Side-chain swaps in a nanobody against hydroxymethylglutaryl-CoA reductase

The surface this nanobody covered took in a helix near the target's N-terminus and a neighbouring patch of loops and strands. The target was hydroxymethylglutaryl-CoA reductase from a Chloroflexota bacterium, possibly just one domain of it. All structures and outcomes here were computed, and none was checked experimentally.

Target sequence: MLLIPPALLSKLYVKGSLNCSPENSEFKLKNVLAPSTIIGFEKVEVDGAPYPLDKVLLSKKNSVRLAASVTPQAPFLLNINEEVKVTLEGLKLSPGFHRIALHLESKEVGEVEIPVEDTVWES

Starting nanobody: QVQLVESGGGLVQAGDSLRLSCAASGRTFGVYLDGWFRQALGKEREFVAVINSALGDTYYTDSVKGRFTISRDNAKNTVYLQMNSLKPEDTAVYYCARLVFRYNDDTGTYDLTEYWGQGTQVTVSS

Here is the predicted structure of the unmutated complex.
């Protein structure tokens, strides 16, 4: 199977979209590579620490899904040029640099890591 | 049903340039990535560069950024890899690939079909 480096997948992150509110943190991914059938999430990490998948929401224009609900029997489709908002419920990020990593499985290419790196400014 | 034929490989010295060509025949339906992969002796095949058919965006592995350029000539159905400032560590068999993604109405998911060329040897002497 092809090994896809995380540096390639960092291109999916919409730079500057990491936004923190009093309740949640969120960011956007835009699928600029190829259509994908996402069949599961292994884990989500925030600054190296695991974050609960049942607090991660995936929003497209016409649907909202928990990352924990994505399975091979109930996949999450992401076509070329589609945007997904990822919401981390209850996450507060301090000002400064943060790294979020999504570890997921694509039916087409297998396990992938999507790195999200950005700076949160003073609120 | 899609056939890919590479050309342009050879023996060169460090610092030289080469241009690889990949001519595609047959019709392709769907979104696809055209790309170059390479395999050095005793190593696994690794990603080098891809170009997206839908958006025309290009992506490179870190070790070739700034030296290699992927491009596509749609009229000739041909993909190129311009390799400048070649180094001995670029020595490998270079494979052209077309990765085709099609939505399958029966399963509600995407299918991937891979087409690969036969490979062309690039050898860079120091």
């Amino acid at each position: 199977m092809l090994l896809i480096p995380p540096a390639l997948l960092s291109k999916l992150y919409v730079k500057g979209s990491l936004n923190c509110s009093p309740e949640n943190s969120e960011f956007k991914l835009k699928n600029v590579l190829a259509p994908s059938t996402i069949i599961g999430f292994e884990k989500v990490e925030v600054d190296g620490a695991p974050y609960p998948l049942d607090k991660v929401l995936l929003s497209k224009k016409n649907s909202v899904r928990l990352a924990a609900s994505v399975t091979p029997q109930a996949p999450f489709l992401l076509n070329i040029n589609e945007e997904v908002k990822v919401t981390l419920e209850g996450l507060k990020l301090s000002p400064g640099f943060h790294r979020i990593a999504l570890h997921l499985e694509s039916k087409e290419v297998g396990e992938v890591e999507i790195p999200v790196e950005d700076t949160v400014w003073e609120s | 049903q899609v056939q890919l034929v590479e050309s342009g490989g050879g023996l060169v010295q460090a610092g030289d340039s080469l241009r690889l060509s990949c001519a595609a025949s047959g019709r392709t339906f769907g979104v696809y990535l055209d790309g170059w992969f390479r395999q050095a002796l005793g190593k696994e095949r690794e990603f080098v560069a891809v170009i997206n058919s839908a958006l025309g965006d290009t992506y490179y592995t870190d070790s070739v950024k700034g030296r290699f350029t992927i491009s596509r000539d749609n009229a000739k159905n041909t993909v190129y890899l311009q390799m400048n400032s070649l180094k001995p560590e670029d020595t490998a068999v270079y494979y052209c690939a077309r990765l085709v993604f099609r939505y399958n109405d029966d399963t509600g998911t995407y299918d991937l079909t891979e087409y690969w060329g036969q490979g062309t040897q690039v050898t860079v002497s120091s």

Numbering is sequential along each chain, with no antibody scheme applied. Every swap was made in the binder, and "the parent" means the best design going into a round.

Round 1. Tyr59Phe vs. the parent: predicted stronger. This CDR2 tyrosine had rested against target Leu8, Lys11 and Leu33 and hydrogen-bonded to the Val32 backbone. Phenylalanine kept the first three contacts and packed against Val32 instead, so the hydroxyl was perhaps not repaying the cost of burying it. Phe59 was carried forward.

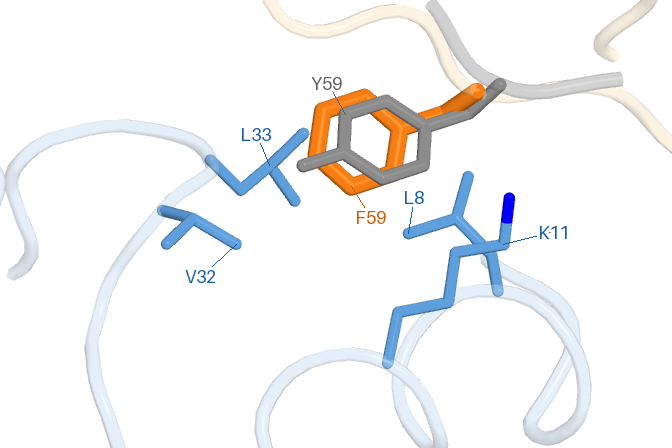
Tyr59Phe, with the old side chain in gray, the new one in orange, and target Leu8, Lys11, Val32 and Leu33 in blue. The close-ups each come from a single predicted structure, whose polar contacts are dashed; the text goes by what most predictions agree on, which may be fewer bonds.

Round 2. Let's talk about Val31Trp with Tyr103Phe. The pair badly hurt predicted binding. In CDR1, tryptophan added target Ala34 and Ile80 to valine's Pro35 contact, while Phe103 in CDR3 settled against target Leu77, which tyrosine had only grazed. However, binder Asn52 lost its hydrogen bond to the target Leu33 backbone, and binder Tyr110 left target Ser36. The bulky indole may have displaced its neighbours, though neither swap was tested alone.

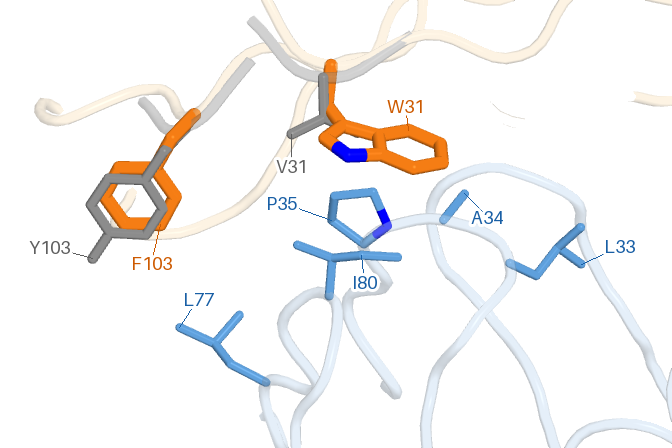
Val31Trp and Tyr103Phe beside target Leu33, Ala34, Pro35, Leu77 and Ile80.

Round 3. Asp57Phe and Tyr110Phe were evaluated together, and the computed call was favorable. Asp57 in CDR2 had hardly reached target Val32, whereas phenylalanine covered Leu8, Lys11, Val32 and Leu33. Binder Phe59 gave up the last two and picked up target Ala7, and binder Phe47 left Leu8. In CDR3, Phe110 traded a hydrogen bond to target Asn79 for packing and kept its backbone bonds to Thr37 and Lys107. Replacing a charge with a ring beside a greasy patch was a plausible source of the gain, but the credit could not be divided. Both swaps joined the parent.

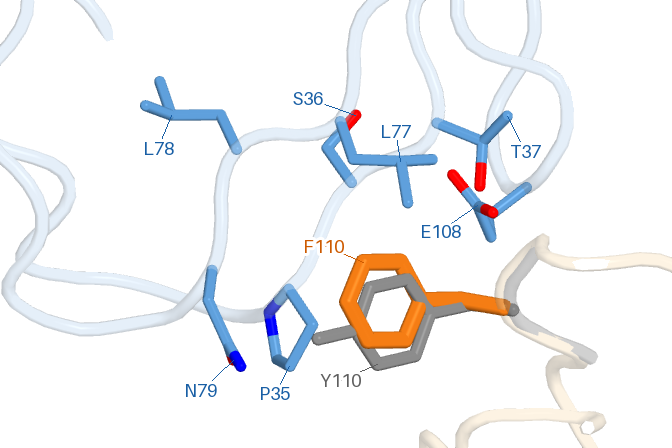
Tyr110Phe among target Pro35, Ser36, Thr37, Leu77, Asn79 and Glu108.

Round 4. If Leu55Thr and Leu112Tyr were made, the prediction went, binding would be severely compromised. Leu55 in CDR2 had bridged target Val32 and Ile80, and the shorter threonine reached only Ile80. Tyr112 in CDR3 lay against target Glu108, as leucine had. Binder Asn52 also lost its bond to target Val32, binder Phe110 its contact with Asn79, and binder Asp111 its salt bridge to Lys107. With both loops disturbed, either swap could have been responsible.

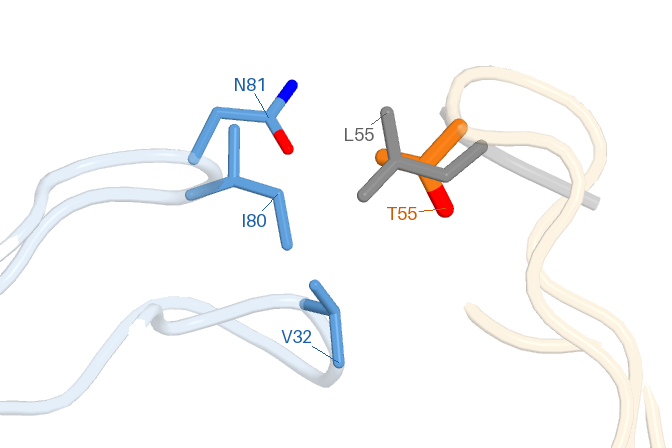
Leu55Thr near target Val32, Ile80 and Asn81.

Round 5. Asn52Met vs. the parent: predicted much weaker. This CDR2 asparagine had hydrogen-bonded to the backbone of target Val32 and Leu33. Methionine offered only packing against target Leu33 and Ile80, and the binder's own Leu33 slipped off target Ala34. Covering backbone polar groups without giving them a partner was the likely cost.

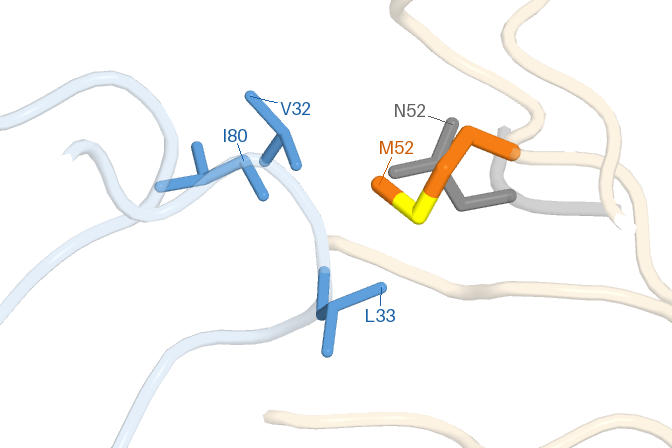
Asn52Met with target Val32, Leu33 and Ile80.

Round 6. Now for Leu33Gln, which did heavy damage to modelled binding. The CDR1 leucine had sat against target Leu33 and Ala34, while glutamine merely brushed those two, Leu3 and Ile4. Binder Leu99 moved from target Leu2 to Leu3, and binder Tyr103 gained Leu77. A polar amide was apparently a poor match for such nonpolar neighbours.

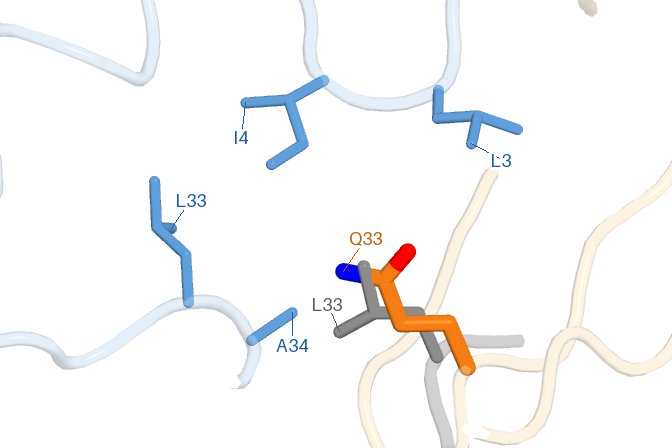
Binder Leu33Gln facing target Leu3, Ile4, Leu33 and Ala34.

Round 7. Val31Leu and Phe101Leu were assessed as a pair, and the prediction was unfavorable. Leu31 still touched target Pro35 and Ile80, and Leu101 in CDR3 still touched Ala34, Pro35 and Glu108. The unchanged contacts did not explain the drop or point to either swap.

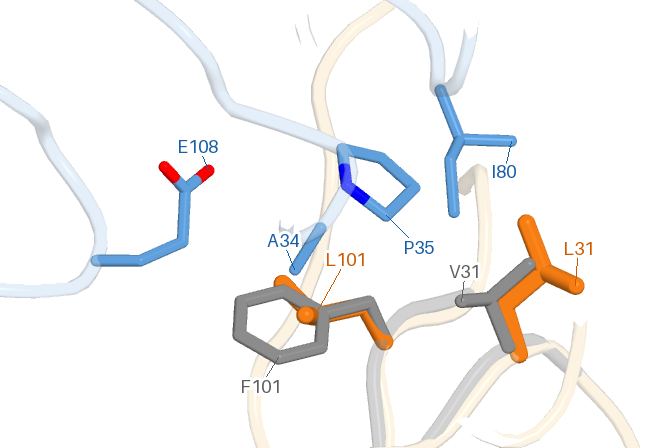
Phe101Leu and Val31Leu around target Ala34, Pro35, Ile80 and Glu108.

Round 8. With Phe110Ala in place, binding was expected to be greatly compromised. The ring had contacted target Pro35, Ser36, Thr37, Leu77, Asn79 and Glu108. Alanine packed only against Glu108, although its backbone still bonded to the target, now at Thr37 and Glu108. Binder Tyr103 reached Leu77, but that seemingly could not make up for the space left empty.

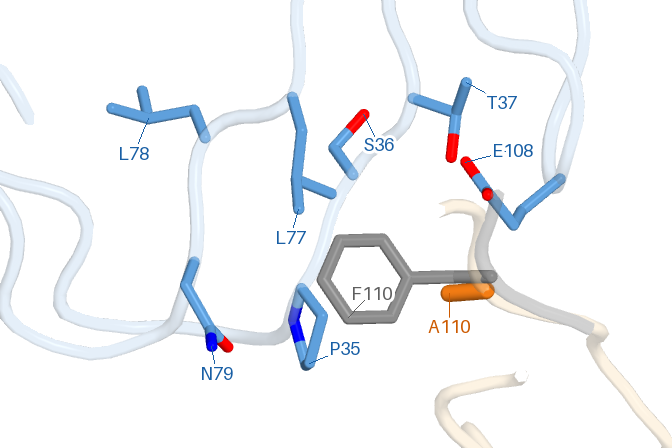
Phe110Ala among target Pro35, Ser36, Thr37, Leu77, Asn79 and Glu108.

Round 9. Leu55Tyr vs. the parent: weaker in the prediction. Tyrosine left target Val32 and Ile80 for Asn81, where it both packed and hydrogen-bonded. That polar contact was probably worth less than the hydrophobic bridge it replaced.

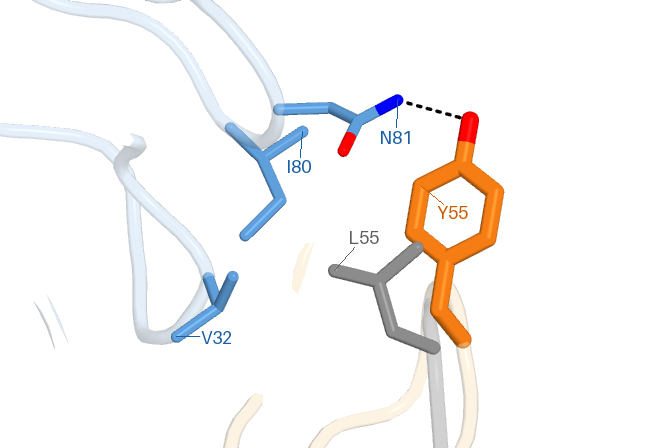
Leu55Tyr beside target Val32, Ile80 and Asn81.

Round 10. Consider Phe59Leu with Thr109Leu. Together they left predicted binding about the same. Leu59 kept target Lys11 but exchanged Ala7 and Leu8 for Ile4 and Leu33. Around it, binder Phe47 gained target Ile4 and Leu8, while binder Phe57 lost target Leu8 and Leu33. In CDR3, Leu109 stayed on target Thr37 and replaced threonine's hydrogen bond to Lys107 with packing. Gains and losses may have cancelled, and the parent was retained.

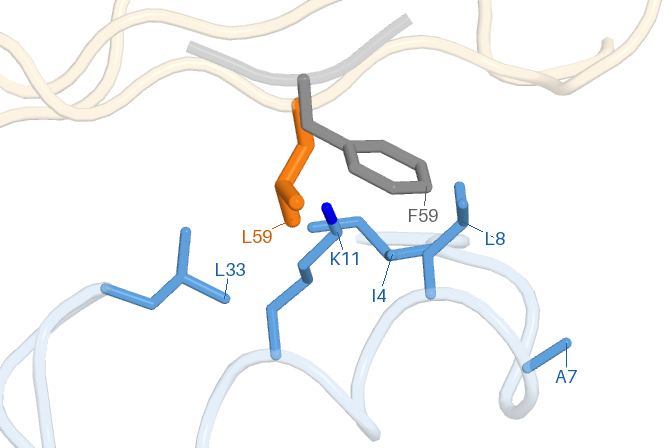
Phe59Leu with target Ile4, Ala7, Leu8, Lys11 and Leu33.

Round 11. Leu55Gly was evaluated, and the computed verdict was unfavorable. Glycine gave up target Val32 and Ile80 and found no lasting contact of its own. Binder Asn52 also lost its bonds to the target backbone, which suggested that leucine helped hold CDR2 in position as well as supplying packing.

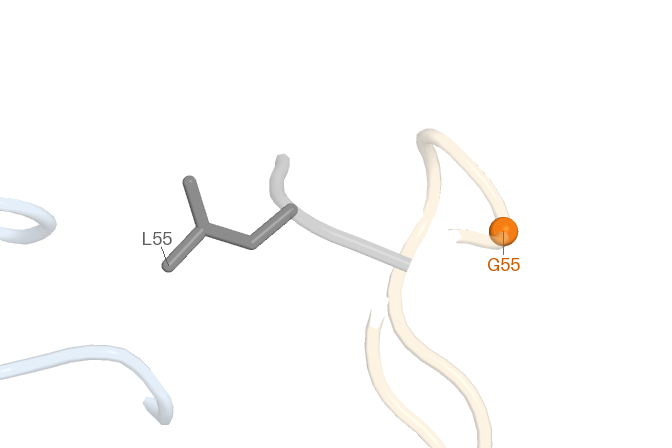
Leu55Gly, with the old binder laid onto the new pose and no target residue near enough to draw.

Round 12. If Phe101Lys were made, binding would be badly compromised, according to the prediction. The ring had lain against target Ala34, Pro35 and Glu108. One might expect lysine to pair with that glutamate, but the variant could not be placed reliably, so its contacts were unknown. Putting a charge beside alanine and proline was one possible problem.

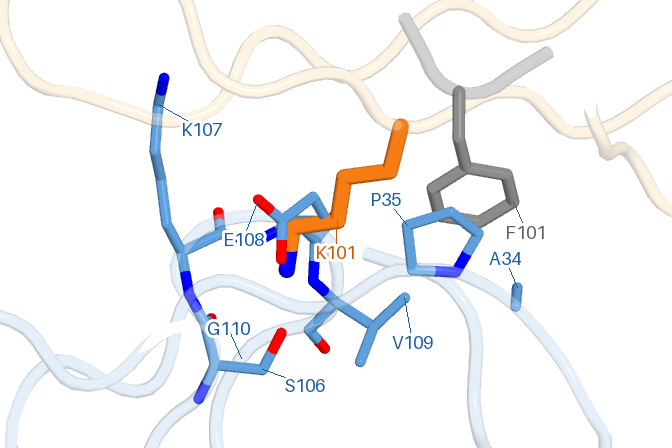
Phe101Lys laid onto the earlier design's pose, near target Ala34, Pro35, Lys107 and Glu108.

Round 13. Asn52Arg vs. the parent: computed to be far weaker. Arginine kept the backbone bond to target Val32 but lost the one to target Leu33. It also leaned on Val32 and Ile80, and binder Leu55 lost both. Like methionine, it seemed too long for a spot that suited a compact amide.

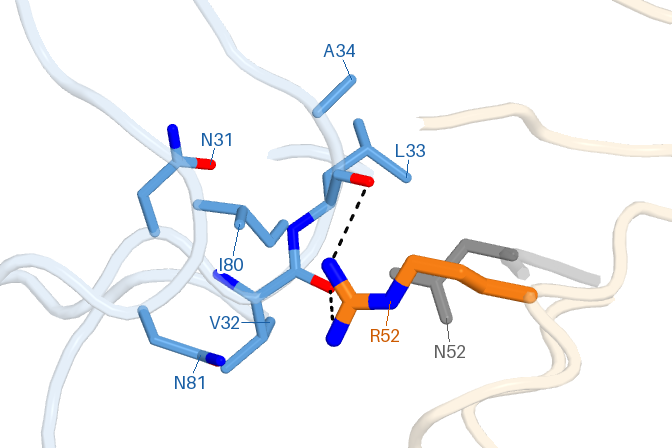
Asn52Arg near target Asn31, Val32, Leu33, Ala34, Ile80 and Asn81.

Round 14. Let's talk about Leu33Gly. It sharply hurt predicted binding. Without a side chain, this position lost its hold on target Leu33 and Ala34. The binder shifted, and its Phe57 came away from target Leu8, Lys11 and Leu33. The leucine therefore appeared to help seat the wider interface.

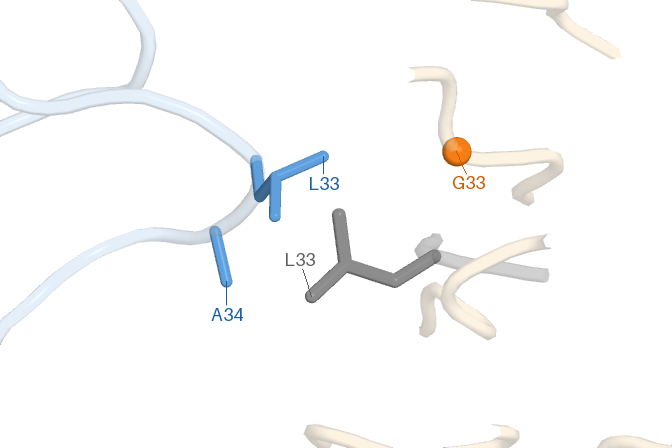
Binder Leu33Gly opposite target Leu33 and Ala34.

Round 15. Val31Leu and Phe110Arg were evaluated together, and the modelled call was strongly unfavorable. Leu31 kept target Pro35 but lost Ile80. Of the ring's broad footprint, Arg110 retained only packing against Pro35 and a backbone bond to Lys107. That echoed the alanine result at position 110, although Val31Leu may have contributed.

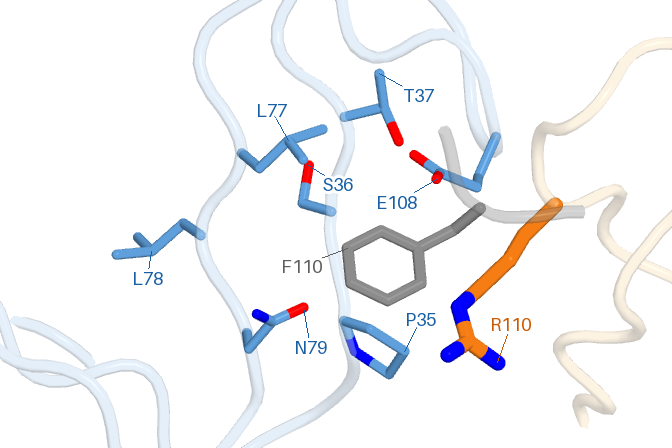
Phe110Arg among target Pro35, Ser36, Thr37, Leu77, Asn79 and Glu108.

Round 16. With both Leu33Gly and Phe57Asp made, binding was expected to be severely compromised. Gly33 only skimmed target Leu33, and Asp57 touched target Met1 instead of the ring's patch around Leu8 and Val32. The binder moved, its Asn52 and Leu55 losing target Val32 and its Phe59 losing Ala7. Leu33Gly had been very costly alone, so the aspartate's share was unclear.

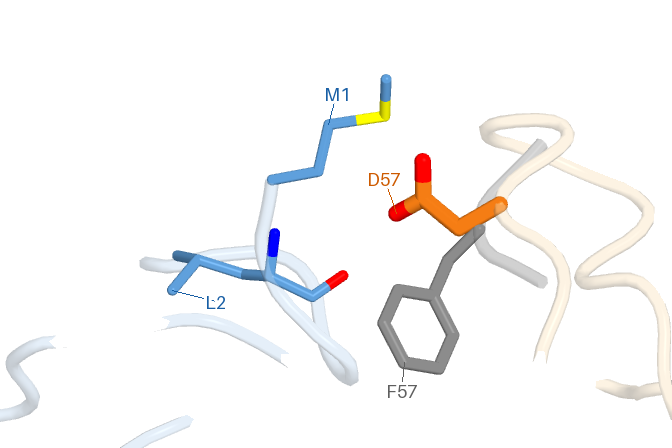
Phe57Asp near target Met1 and Leu2, with the old binder laid onto the new pose.

Round 17. Phe59Trp vs. the parent: predicted stronger. Tryptophan kept target Ala7, Leu8 and Lys11 and extended to Pro5. The binder's framework Phe47 gained target Ile4 and Leu8, although binder Leu33 lost Ala34. The larger ring probably covered the start of the helix more fully, and the swap was kept.

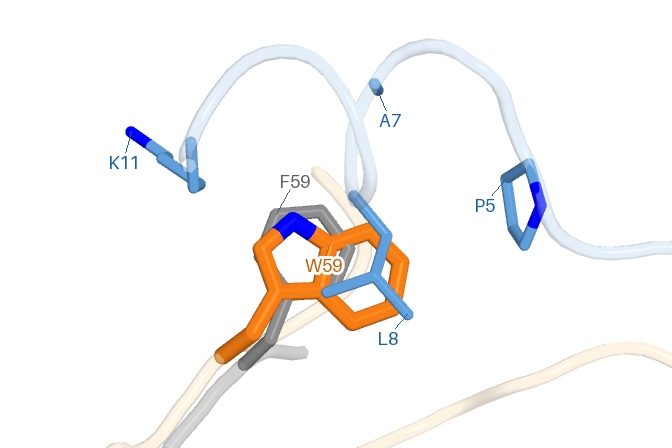
Phe59Trp against target Pro5, Ala7, Leu8 and Lys11.

The best design overall carried Asp57Phe, Tyr59Trp and Tyr110Phe. It was predicted to bind far better than the start, with a confidently modelled interface.

Final nanobody: QVQLVESGGGLVQAGDSLRLSCAASGRTFGVYLDGWFRQALGKEREFVAVINSALGFTWYTDSVKGRFTISRDNAKNTVYLQMNSLKPEDTAVYYCARLVFRYNDDTGTFDLTEYWGQGTQVTVSS

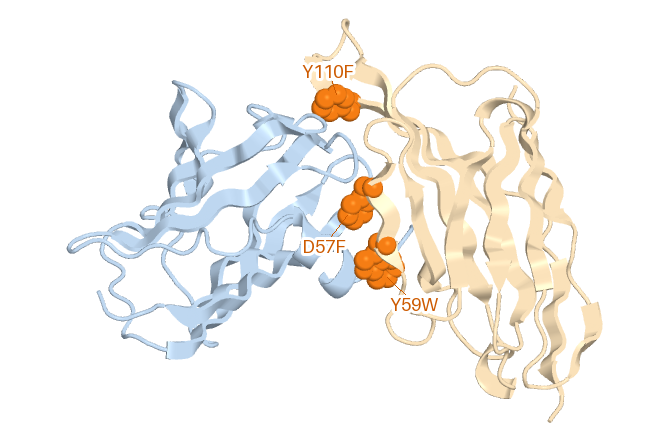
The final complex, with the target in pale blue, the binder in pale orange and the changed side chains as orange spheres.

So what did this target want? The predictions favored aromatic rings at binder positions 57 and 59, with phenylalanine spanning target Leu8, Lys11, Val32 and Leu33 and tryptophan lying along the helix. They favored a short hydrogen-bonding side chain, asparagine, at 52 to meet the target backbone. Leucine did best at 55, bridging target Val32 and Ile80, and at 33, against target Leu33. In CDR3, the preferred design had phenylalanines at 101 and 110 around target Pro35 and Glu108, and it retained the salt bridge from binder Asp111 to target Lys107, which was never tested directly.

The predictions argued against glycine or a polar residue at binder position 33, long side chains at 52, glycine or tyrosine at 55, lysine at 101, and removing the ring at 110. Larger residues at 31 also fared poorly, though only ever alongside another swap.